# Minibinder substitutions against a carboxypeptidase regulatory-like domain protein

The target is a carboxypeptidase regulatory-like domain-containing protein from Planctomycetaceae.

Target sequence: MRIRSLVAVCVLGLATGCGGDSGDKPELVLQPVTGTVKVDGQPAEGVSVTFVPADGAGPEQVAASGTTDSSGQFSLNVSPDEEGVPAGKYRVLVSKIVKPDGTPLGPDEMAADAGAENVLPPVYQDPAQTPLGADVPEGGKSFDFEVKGS

Starting binder sequence: QRSYYEYILRYIIKFINQGNYQIAEYLIRQLIKRNRGNREAYEIARQILKYFIKFRRRRRKKKLLKQ

In silico complex, binder last:
Amino acid sequence: MRIRSLVAVCVLGLATGCGGDSGDKPELVLQPVTGTVKVDGQPAEGVSVTFVPADGAGPEQVAASGTTDSSGQFSLNVSPDEEGVPAGKYRVLVSKIVKPDGTPLGPDEMAADAGAENVLPPVYQDPAQTPLGADVPEGGKSFDFEVKGS
Amino acid sequence: QRSYYEYILRYIIKFINQGNYQIAEYLIRQLIKRNRGNREAYEIARQILKYFIKFRRRRRKKKLLKQ
């Protein structure tokens, strides 16, 4: 199966999501969330940070992500034009995808085609095993994550 | 206002492109779980999982053949 078939199925899923009278349209109240990531005590650039709703989360929580800048700082958004994340409890996943020459994966590149790999331990990409979590209060919060590089 | 489906599909595609397959699979399974009350959306989400698993299996086989 090719990646284009997966894209086609995802497009069909978007079309189906416009059905029903109430649908699965969460009412989101977004809180500003920022933070930092350090790997082995050093600020880390290019780290993808993803908040996924923890077990028991209600329909008002959705995933949000951001990428760390040159200072190791990130901010979260639930979509390209919706900044923040709903209040609640999250499991936190981190990854850093780099090409063999050490440069970041480009926005139009597929990791498989570019030979890019995640340089952070697999535990941080497993929602069941990640040691990282966050409890987002109303009003938002800044979170500082310490990650072990190995 | 976006549906839950729209929020999650963006991340699924992103993580597949990045090779973050464990995160992508988790999100696909959340999509299935959240749409159990909408038969059409549920069936599409299950089809996404089917194609994703098939994609993972073919990629692993190709990698082994290169060794």
């Amino acid at each position: 199966m090719r990646i284009r078939s997966l894209v086609a199925v995802c497009v069909l899923g978007l079309a189906t999501g416009c059905g029903g009278d109430s649908g699965d349209k969460p009412e989101l109240v977004l809180q500003p969330v920022t933070g930092t990531v350090k790997v082995d005590g050093q600020p880390a650039e290019g780290v993808s940070v993803t908040f996924v709703p923890a077990d028991g989360a209600g329909p008002e929580q959705v995933a949000a992500s951001g990428t760390t800048d040159s200072s190791g700082q990130f901010s979260l958004n639930v979509s390209p034009d919706e900044e923040g994340v709903p209040a609640g409890k999250y499991r936190v996943l981190v990854s850093k995808i780099v090409k063999p020459d050490g440069t970041p994966l480009g926005p139009d590149e597929m990791a498989a085609d570019a030979g890019a790999e995640n340089v952070l331990p697999p535990v941080y990409q497993d929602p069941a095993q990640t040691p990282l979590g966050a409890d987002v209060p109303e009003g938002g919060k800044s979170f500082d994550f310490e990650v072990k590089g190995s | 206002q976006r549906s839950y489906y729209e929020y999650i599909l963006r991340y699924i595609i992103k993580f597949i492109n990045q090779g973050n397959y464990q995160i992508a699979e988790y999100l696909i399974r959340q999509l299935i779980k959240r749409n159990r009350g909408n038969r059409e959306a549920y069936e599409i989400a299950r089809q996404i999982l089917k194609y994703f698993i098939k994609f993972r299996r073919r990629r692993r086989k190709k990698k082994l053949l290169k060794q």

Every structure and binding outcome here is a prediction from modeling, not a measurement.

## 1. Positions 14, 21 and 22

Binder Lys14 hydrogen-bonds to target Ser65, Tyr21 grazes target Ala112, and Gln22 lies against target Gln125 and hydrogen-bonds to target Asp126. What follows from changing lysine 14 to threonine, tyrosine 21 to isoleucine and glutamine 22 to glutamate?

Prediction: The mutant is expected to be a much weaker binder than the starting design, which remains the reference. It has no reliable pose. Glutamate may repel target Asp126, though any of the substitutions could contribute.

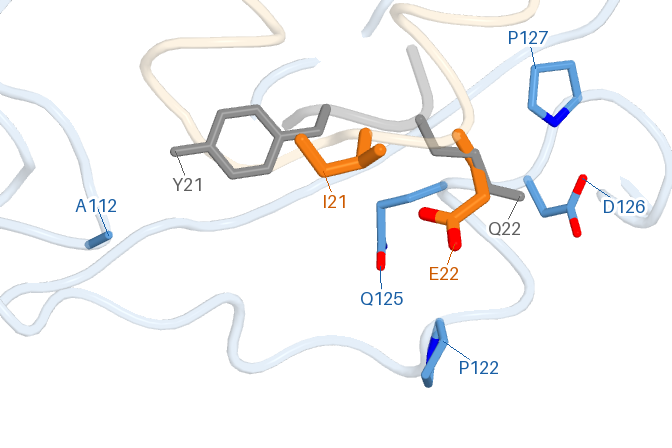
Binder glutamine 22 to glutamate and tyrosine 21 to isoleucine near target Ala112, Gln125 and Asp126, with old side chains gray, new ones orange and target residues blue. These views use one predicted model apiece and draw its polar contacts as dashes; the text goes by what most predictions agree on, which may be fewer bonds.

## 2. Positions 5, 26 and 58

Binder Tyr26 rests against target Val52 and Pro127, while Tyr5 and Arg58 only brush target Leu14 and Met1, respectively. What happens on changing tyrosine 5 to methionine, tyrosine 26 to leucine and arginine 58 to serine?

Prediction: The combination is computed to be unfavorable, with an uncertain pose. Leucine may cover that nonpolar patch less fully than an aromatic ring.

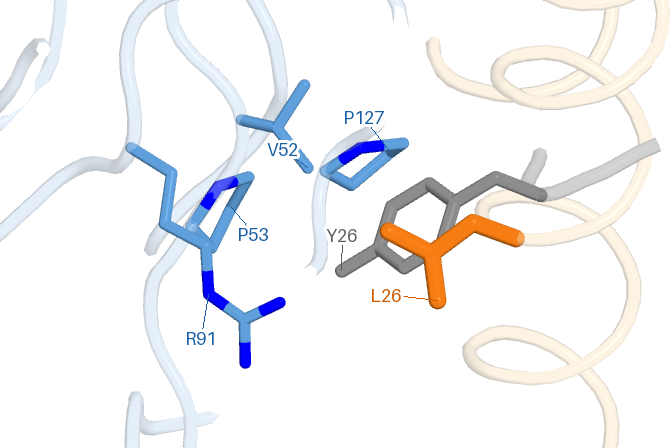
Binder tyrosine 26 to leucine near target Val52 and Pro127.

## 3. Position 11

In the binder's first helix, Tyr11 covers target Ala63, Ala64 and Ser65 and hydrogen-bonds to target Ser65 and Asn77. How does tyrosine 11 to glutamate fare?

Prediction: This substitution is predicted to be beneficial, and the mutant becomes the reference. Glu11 retains only target Ala63, while binder Tyr5 gains target Val11, Ala15 and Asp24. Removing the bulky ring may let the helix settle better; the local contacts alone do not explain the gain.

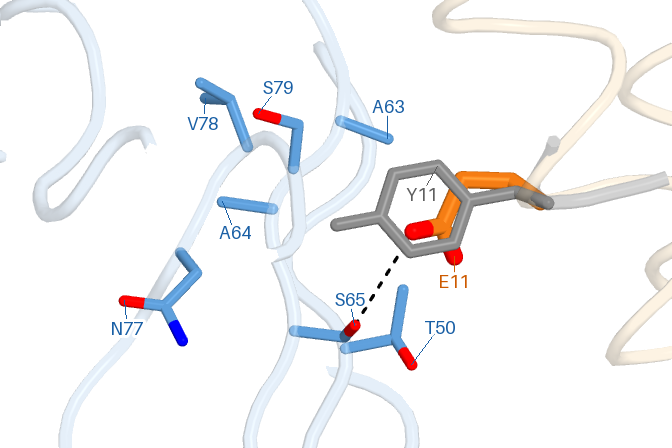
Binder tyrosine 11 to glutamate near target Ala63, Ser65 and Asn77.

## 4. Positions 15, 17 and 19

Binder Phe15 contacts target Thr50, and Gly19 skims target Ala111. Binder Asn17 touches target Glu109 and hydrogen-bonds to target Arg4, Pro107 and Ala111. What comes of phenylalanine 15 to leucine, asparagine 17 to arginine and glycine 19 to asparagine?

Prediction: A stronger binder is expected, and all three substitutions enter the reference. Arg17 meets target Met110 and keeps the backbone bond to target Ala111, where Asn19 now nestles. Leu15 hardly reaches target Thr50. The pose shifts, bringing binder Tyr4 against target Leu28, Pro59 and Glu60. Arginine may suit the acidic target loop around Glu109, but its share is unknown.

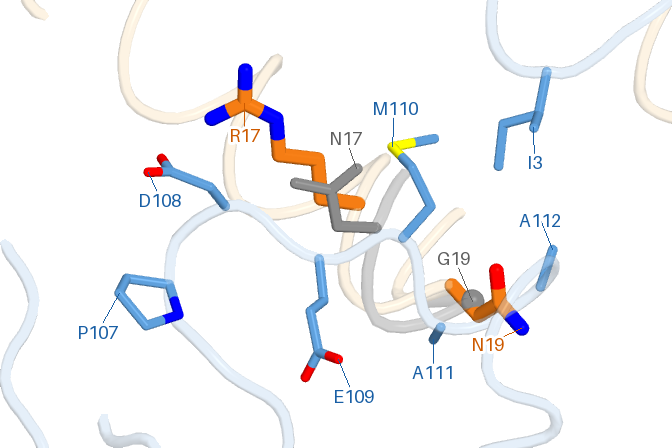
Binder asparagine 17 to arginine and glycine 19 to asparagine near target Glu109, Met110 and Ala111.

## 5. Positions 13, 21 and 34

Binder Ile13 contacts target Cys10 and Val11, Tyr21 contacts target Ile3, and Arg34 hydrogen-bonds to the target backbone at Gly58 and Gln61. What about isoleucine 13 to threonine, tyrosine 21 to arginine and arginine 34 to leucine?

Prediction: These are computed to be highly unfavorable, leaving no dependable pose. Two nonpolar contacts become more polar and leucine's side chain cannot donate hydrogen bonds, so several causes are plausible.

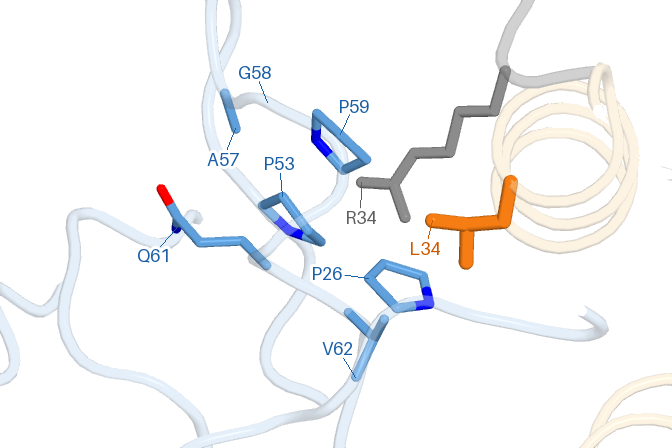
Binder arginine 34 to leucine near target Pro53, Gly58 and Gln61.

## 6. Positions 2, 6 and 15

Binder Arg2 hydrogen-bonds to target Ser79 and forms a salt bridge with target Glu82. Binder Glu6 touches target Leu14, and Leu15 grazes target Thr50. What results from arginine 2 to glutamate, glutamate 6 to lysine and leucine 15 to aspartate?

Prediction: The set is predicted to be neutral and is not kept. All three new residues make only glancing contacts, suggesting that the Arg2 salt bridge contributes little.

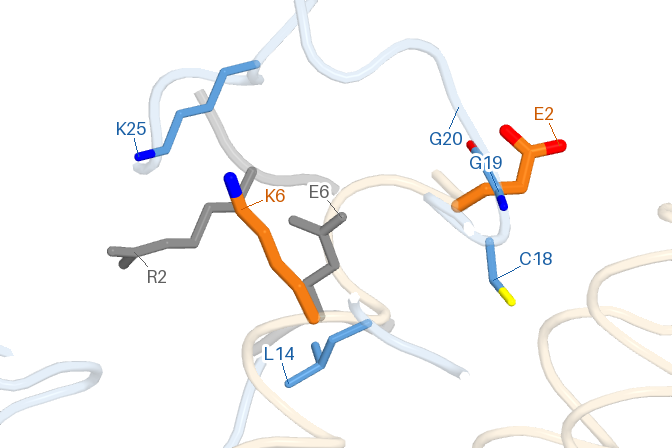
Binder arginine 2 to glutamate and glutamate 6 to lysine near target Leu14, Gly19 and Lys25, with the old binder overlaid on the new pose.

## 7. Position 27

In the binder's second helix, Leu27 sits against target Val52 and Ala63. What does leucine 27 to serine do?

Prediction: This single substitution is predicted to be strongly deleterious. Ser27 makes no lasting target contact, and the pose moves. A small polar side chain probably leaves this hydrophobic spot unfilled.

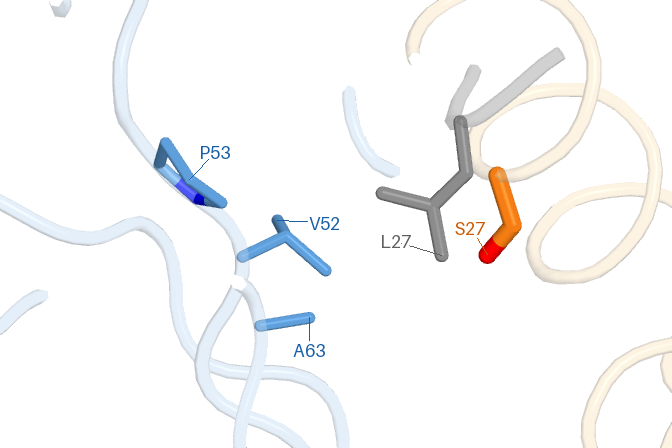
Binder leucine 27 to serine near target Val52 and Ala63.

## 8. Positions 13, 19 and 20

Binder Ile13 spans target Cys10 and Val11. In the following binder loop, Asn19 touches target Ala111 and Asn20 hydrogen-bonds to target Ser95. How do isoleucine 13 to valine, asparagine 19 to tryptophan and asparagine 20 to leucine compare?

Prediction: Much weaker binding is expected. Trp19 adds target Ala112, but Val13 loses target Val11, and Leu20 touches target Ser95 without a hydrogen bond. Either loss, or a crowded loop, could be responsible.

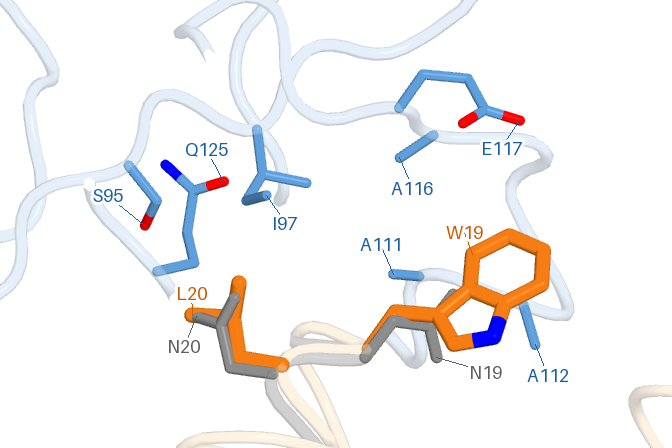
Binder asparagine 19 to tryptophan and asparagine 20 to leucine near target Ser95, Ala111 and Ala112.

## 9. Positions 6, 7 and 55

Binder Glu6 touches target Leu14. Binder Tyr7 lies among target Leu28, Val62 and Val78 and hydrogen-bonds to target Glu82, while Phe55 covers target Met1, Arg2, Ile3 and Leu6. What follows from glutamate 6 to isoleucine, tyrosine 7 to arginine and phenylalanine 55 to valine?

Prediction: The net effect is computed to be neutral, so the reference stands. Ile6 and Val55 disengage. Arg7 keeps target Leu28 and Val78 and forms a salt bridge with target Glu82, perhaps offsetting those losses.

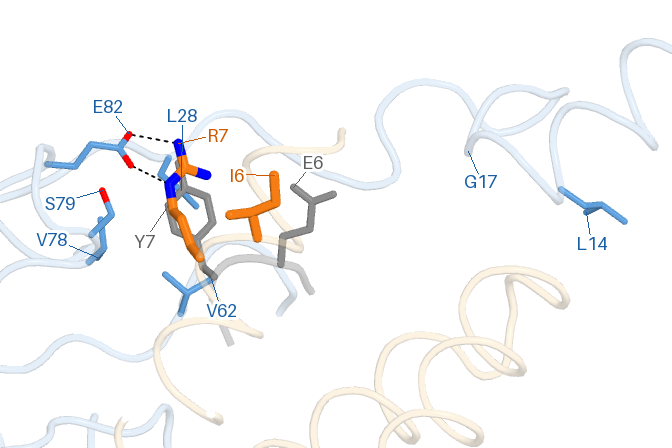
Binder tyrosine 7 to arginine and glutamate 6 to isoleucine near target Leu14, Leu28, Val78 and Glu82.

## 10. Positions 9, 16 and 38

Binder Leu9 contacts target Cys10, Gly13 and Leu14, Ile16 contacts target Ile3 and Leu6, and Asn38 brushes target Asp21. What happens with leucine 9 to valine, isoleucine 16 to valine and asparagine 38 to glutamine?

Prediction: Binding is expected to change little, and the mutant is set aside. Val9 keeps target Cys10 and Leu14, Val16 keeps target Ile3, and Gln38 loses contact. Smaller hydrophobic side chains apparently suffice here.

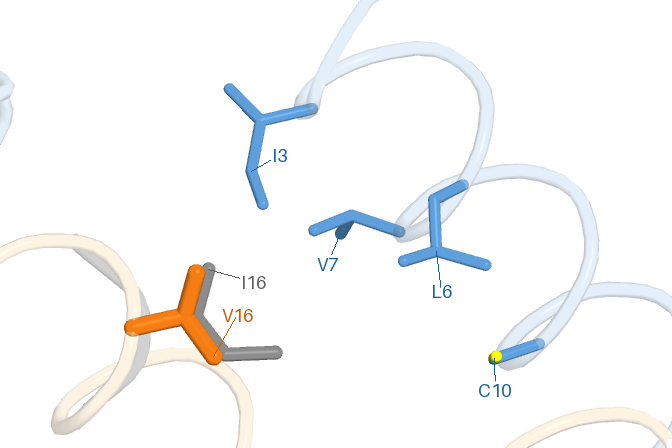
Binder isoleucine 16 to valine near target Ile3 and Leu6.

## 11. Positions 17, 18 and 34

Binder Arg17 engages target Met110 and Ala111, Gln18 skims target Ile97 and Leu105, and Arg34 bonds to the target backbone at Gly58 and Gln61. What comes of arginine 17 to leucine, glutamine 18 to leucine and arginine 34 to lysine?

Prediction: The mutant is expected to be a far weaker binder, and its placement is uncertain. Lysine keeps the charge but may not reproduce arginine's hydrogen bonds; the two leucines could also be at fault.

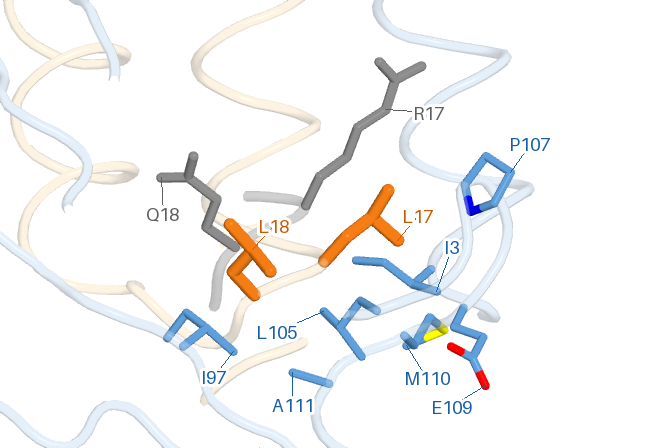
Binder arginine 17 to leucine and glutamine 18 to leucine near target Ile97, Met110 and Ala111.

## 12. Positions 22, 38 and 51

Binder Gln22 touches target Asp126, Asn38 grazes target Asp21, and Tyr51, in the third helix, leans on target Met1 and Val9. What about glutamine 22 to isoleucine, asparagine 38 to serine and tyrosine 51 to glutamate?

Prediction: Together they are predicted to be severely deleterious. Ile22 still touches target Asp126, Ser38 disengages, and Glu51 loses target Val9. A nonpolar group beside a carboxylate and a charge beside a hydrophobic helix are both likely mismatches.

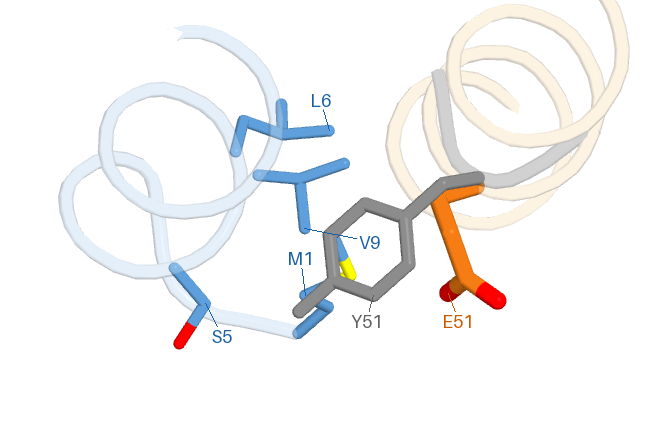
Binder tyrosine 51 to glutamate near target Met1 and Val9.

## 13. Positions 4, 9 and 22

Binder Tyr4 contacts target Pro26, Leu28, Pro59, Glu60 and Val62. Binder Leu9 meets target Cys10, Gly13 and Leu14, and Gln22 meets target Asp126. How do tyrosine 4 to arginine, leucine 9 to alanine and glutamine 22 to proline fare?

Prediction: The trio is computed to be very unfavorable, and no trustworthy pose emerges. Alanine offers little hydrophobic surface and proline may disturb the second helix, but this mutant cannot separate the three effects.

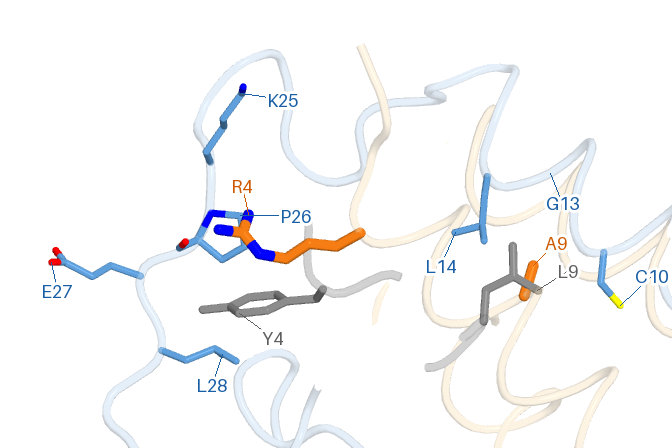
Binder tyrosine 4 to arginine and leucine 9 to alanine near target Cys10, Leu14 and Leu28, with the mutant overlaid on the reference pose.

## 14. Positions 6, 27 and 54

Binder Glu6 touches target Leu14, Leu27 rests against target Val52 and Ala63, and Lys54 has no persistent target partner. What results from glutamate 6 to aspartate, leucine 27 to glutamine and lysine 54 to leucine?

Prediction: A much weaker binder is expected. The pose shifts, Gln27 only skims target Ala63, and Asp6 and Leu54 make no stable contact. As with serine, polarity at position 27 is the likely problem.

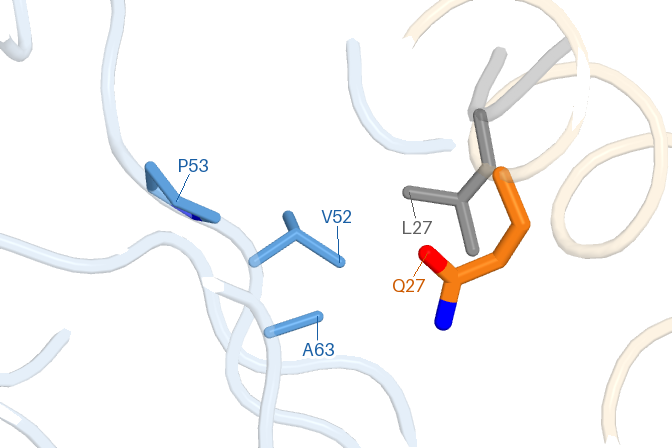
Binder leucine 27 to glutamine near target Val52 and Ala63.

## 15. Positions 3, 4 and 30

Binder Ser3 brushes target Pro26, Tyr4 lies between target Leu28 and the target loop from Pro59 to Val62, and Gln30 touches and hydrogen-bonds to target Pro53. What follows from serine 3 to arginine, tyrosine 4 to arginine and glutamine 30 to methionine?

Prediction: The combination is predicted to be beneficial and becomes the reference. Arg4 contacts target Leu28, Glu60 and Val62 and hydrogen-bonds to the target backbone at Pro59. Arg3 grazes target Glu27 and Glu82, Met30 rests on target Pro53, and binder Arg2 loses its salt bridge. Positive charge may suit this acidic region, though no substitution earns the credit alone.

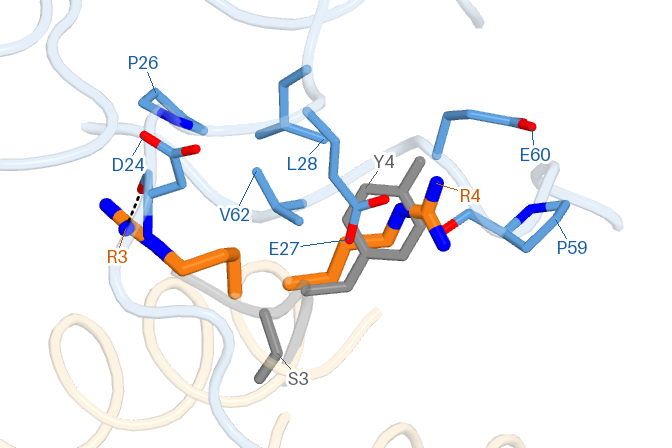
Binder tyrosine 4 to arginine and serine 3 to arginine near target Glu27, Leu28, Pro59 and Glu60.

## 16. Positions 9, 22 and 66

Binder Leu9 contacts target Cys10, Gly13 and Leu14, Gln22 hydrogen-bonds to target Asp126, and Lys66 has no regular target contact. What happens with leucine 9 to alanine, glutamine 22 to proline and lysine 66 to arginine?

Prediction: The mutant is computed to be strongly unfavorable. The pose shifts, Ala9 disengages, Pro22 loses the hydrogen bond, and Arg66 merely brushes target Ala112. Mutant 13 shares Ala9 and Pro22, implicating one or both.

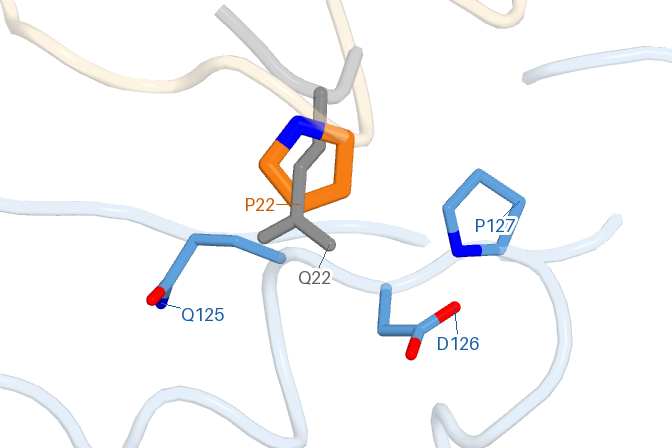
Binder glutamine 22 to proline near target Gln125, Asp126 and Pro127.

## What the predictions favor

Mutant 15, which also carries the substitutions of mutants 3 and 4, is the best overall. It has a confidently modeled interface and is expected to be a much stronger binder than the start.

Final binder sequence: QRRRYEYILREIIKLIRQNNYQIAEYLIRMLIKRNRGNREAYEIARQILKYFIKFRRRRRKKKLLKQ

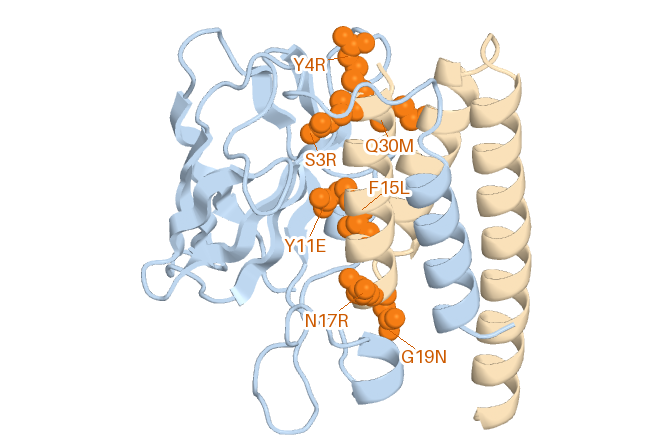
The final complex, with the target pale blue, the binder pale orange and side chains that differ from the start as orange spheres.

The clearest preferences come from single substitutions: hydrophobic leucine at binder position 27, against target Val52 and Ala63, and glutamate over tyrosine at 11, which in the final model hydrogen-bonds to target Ser65.

The remaining evidence comes from combined substitutions. The predictions favor nonpolar or aromatic side chains at binder positions 9, 13, 16, 21 and 51 along the target's N-terminal helix, with valine tolerated at 9 and 16. They also favor binder Tyr26 and Met30 over target Val52 and Pro53. For polar contacts, they favor binder Arg4 and Arg34 at the target loop from Gly58 to Gln61, Arg17 and Asn19 by target Ala111, Asn20 at target Ser95, and Gln22 at target Asp126. Binder position 7 accepts tyrosine or arginine beside target Glu82, and positions 2, 6, 15 and 55 appear more forgiving.

The predictions argue most firmly against polar residues at binder position 27. More tentatively, they discourage alanine at 9, glutamate at 51, and replacing Gln22 or Arg34.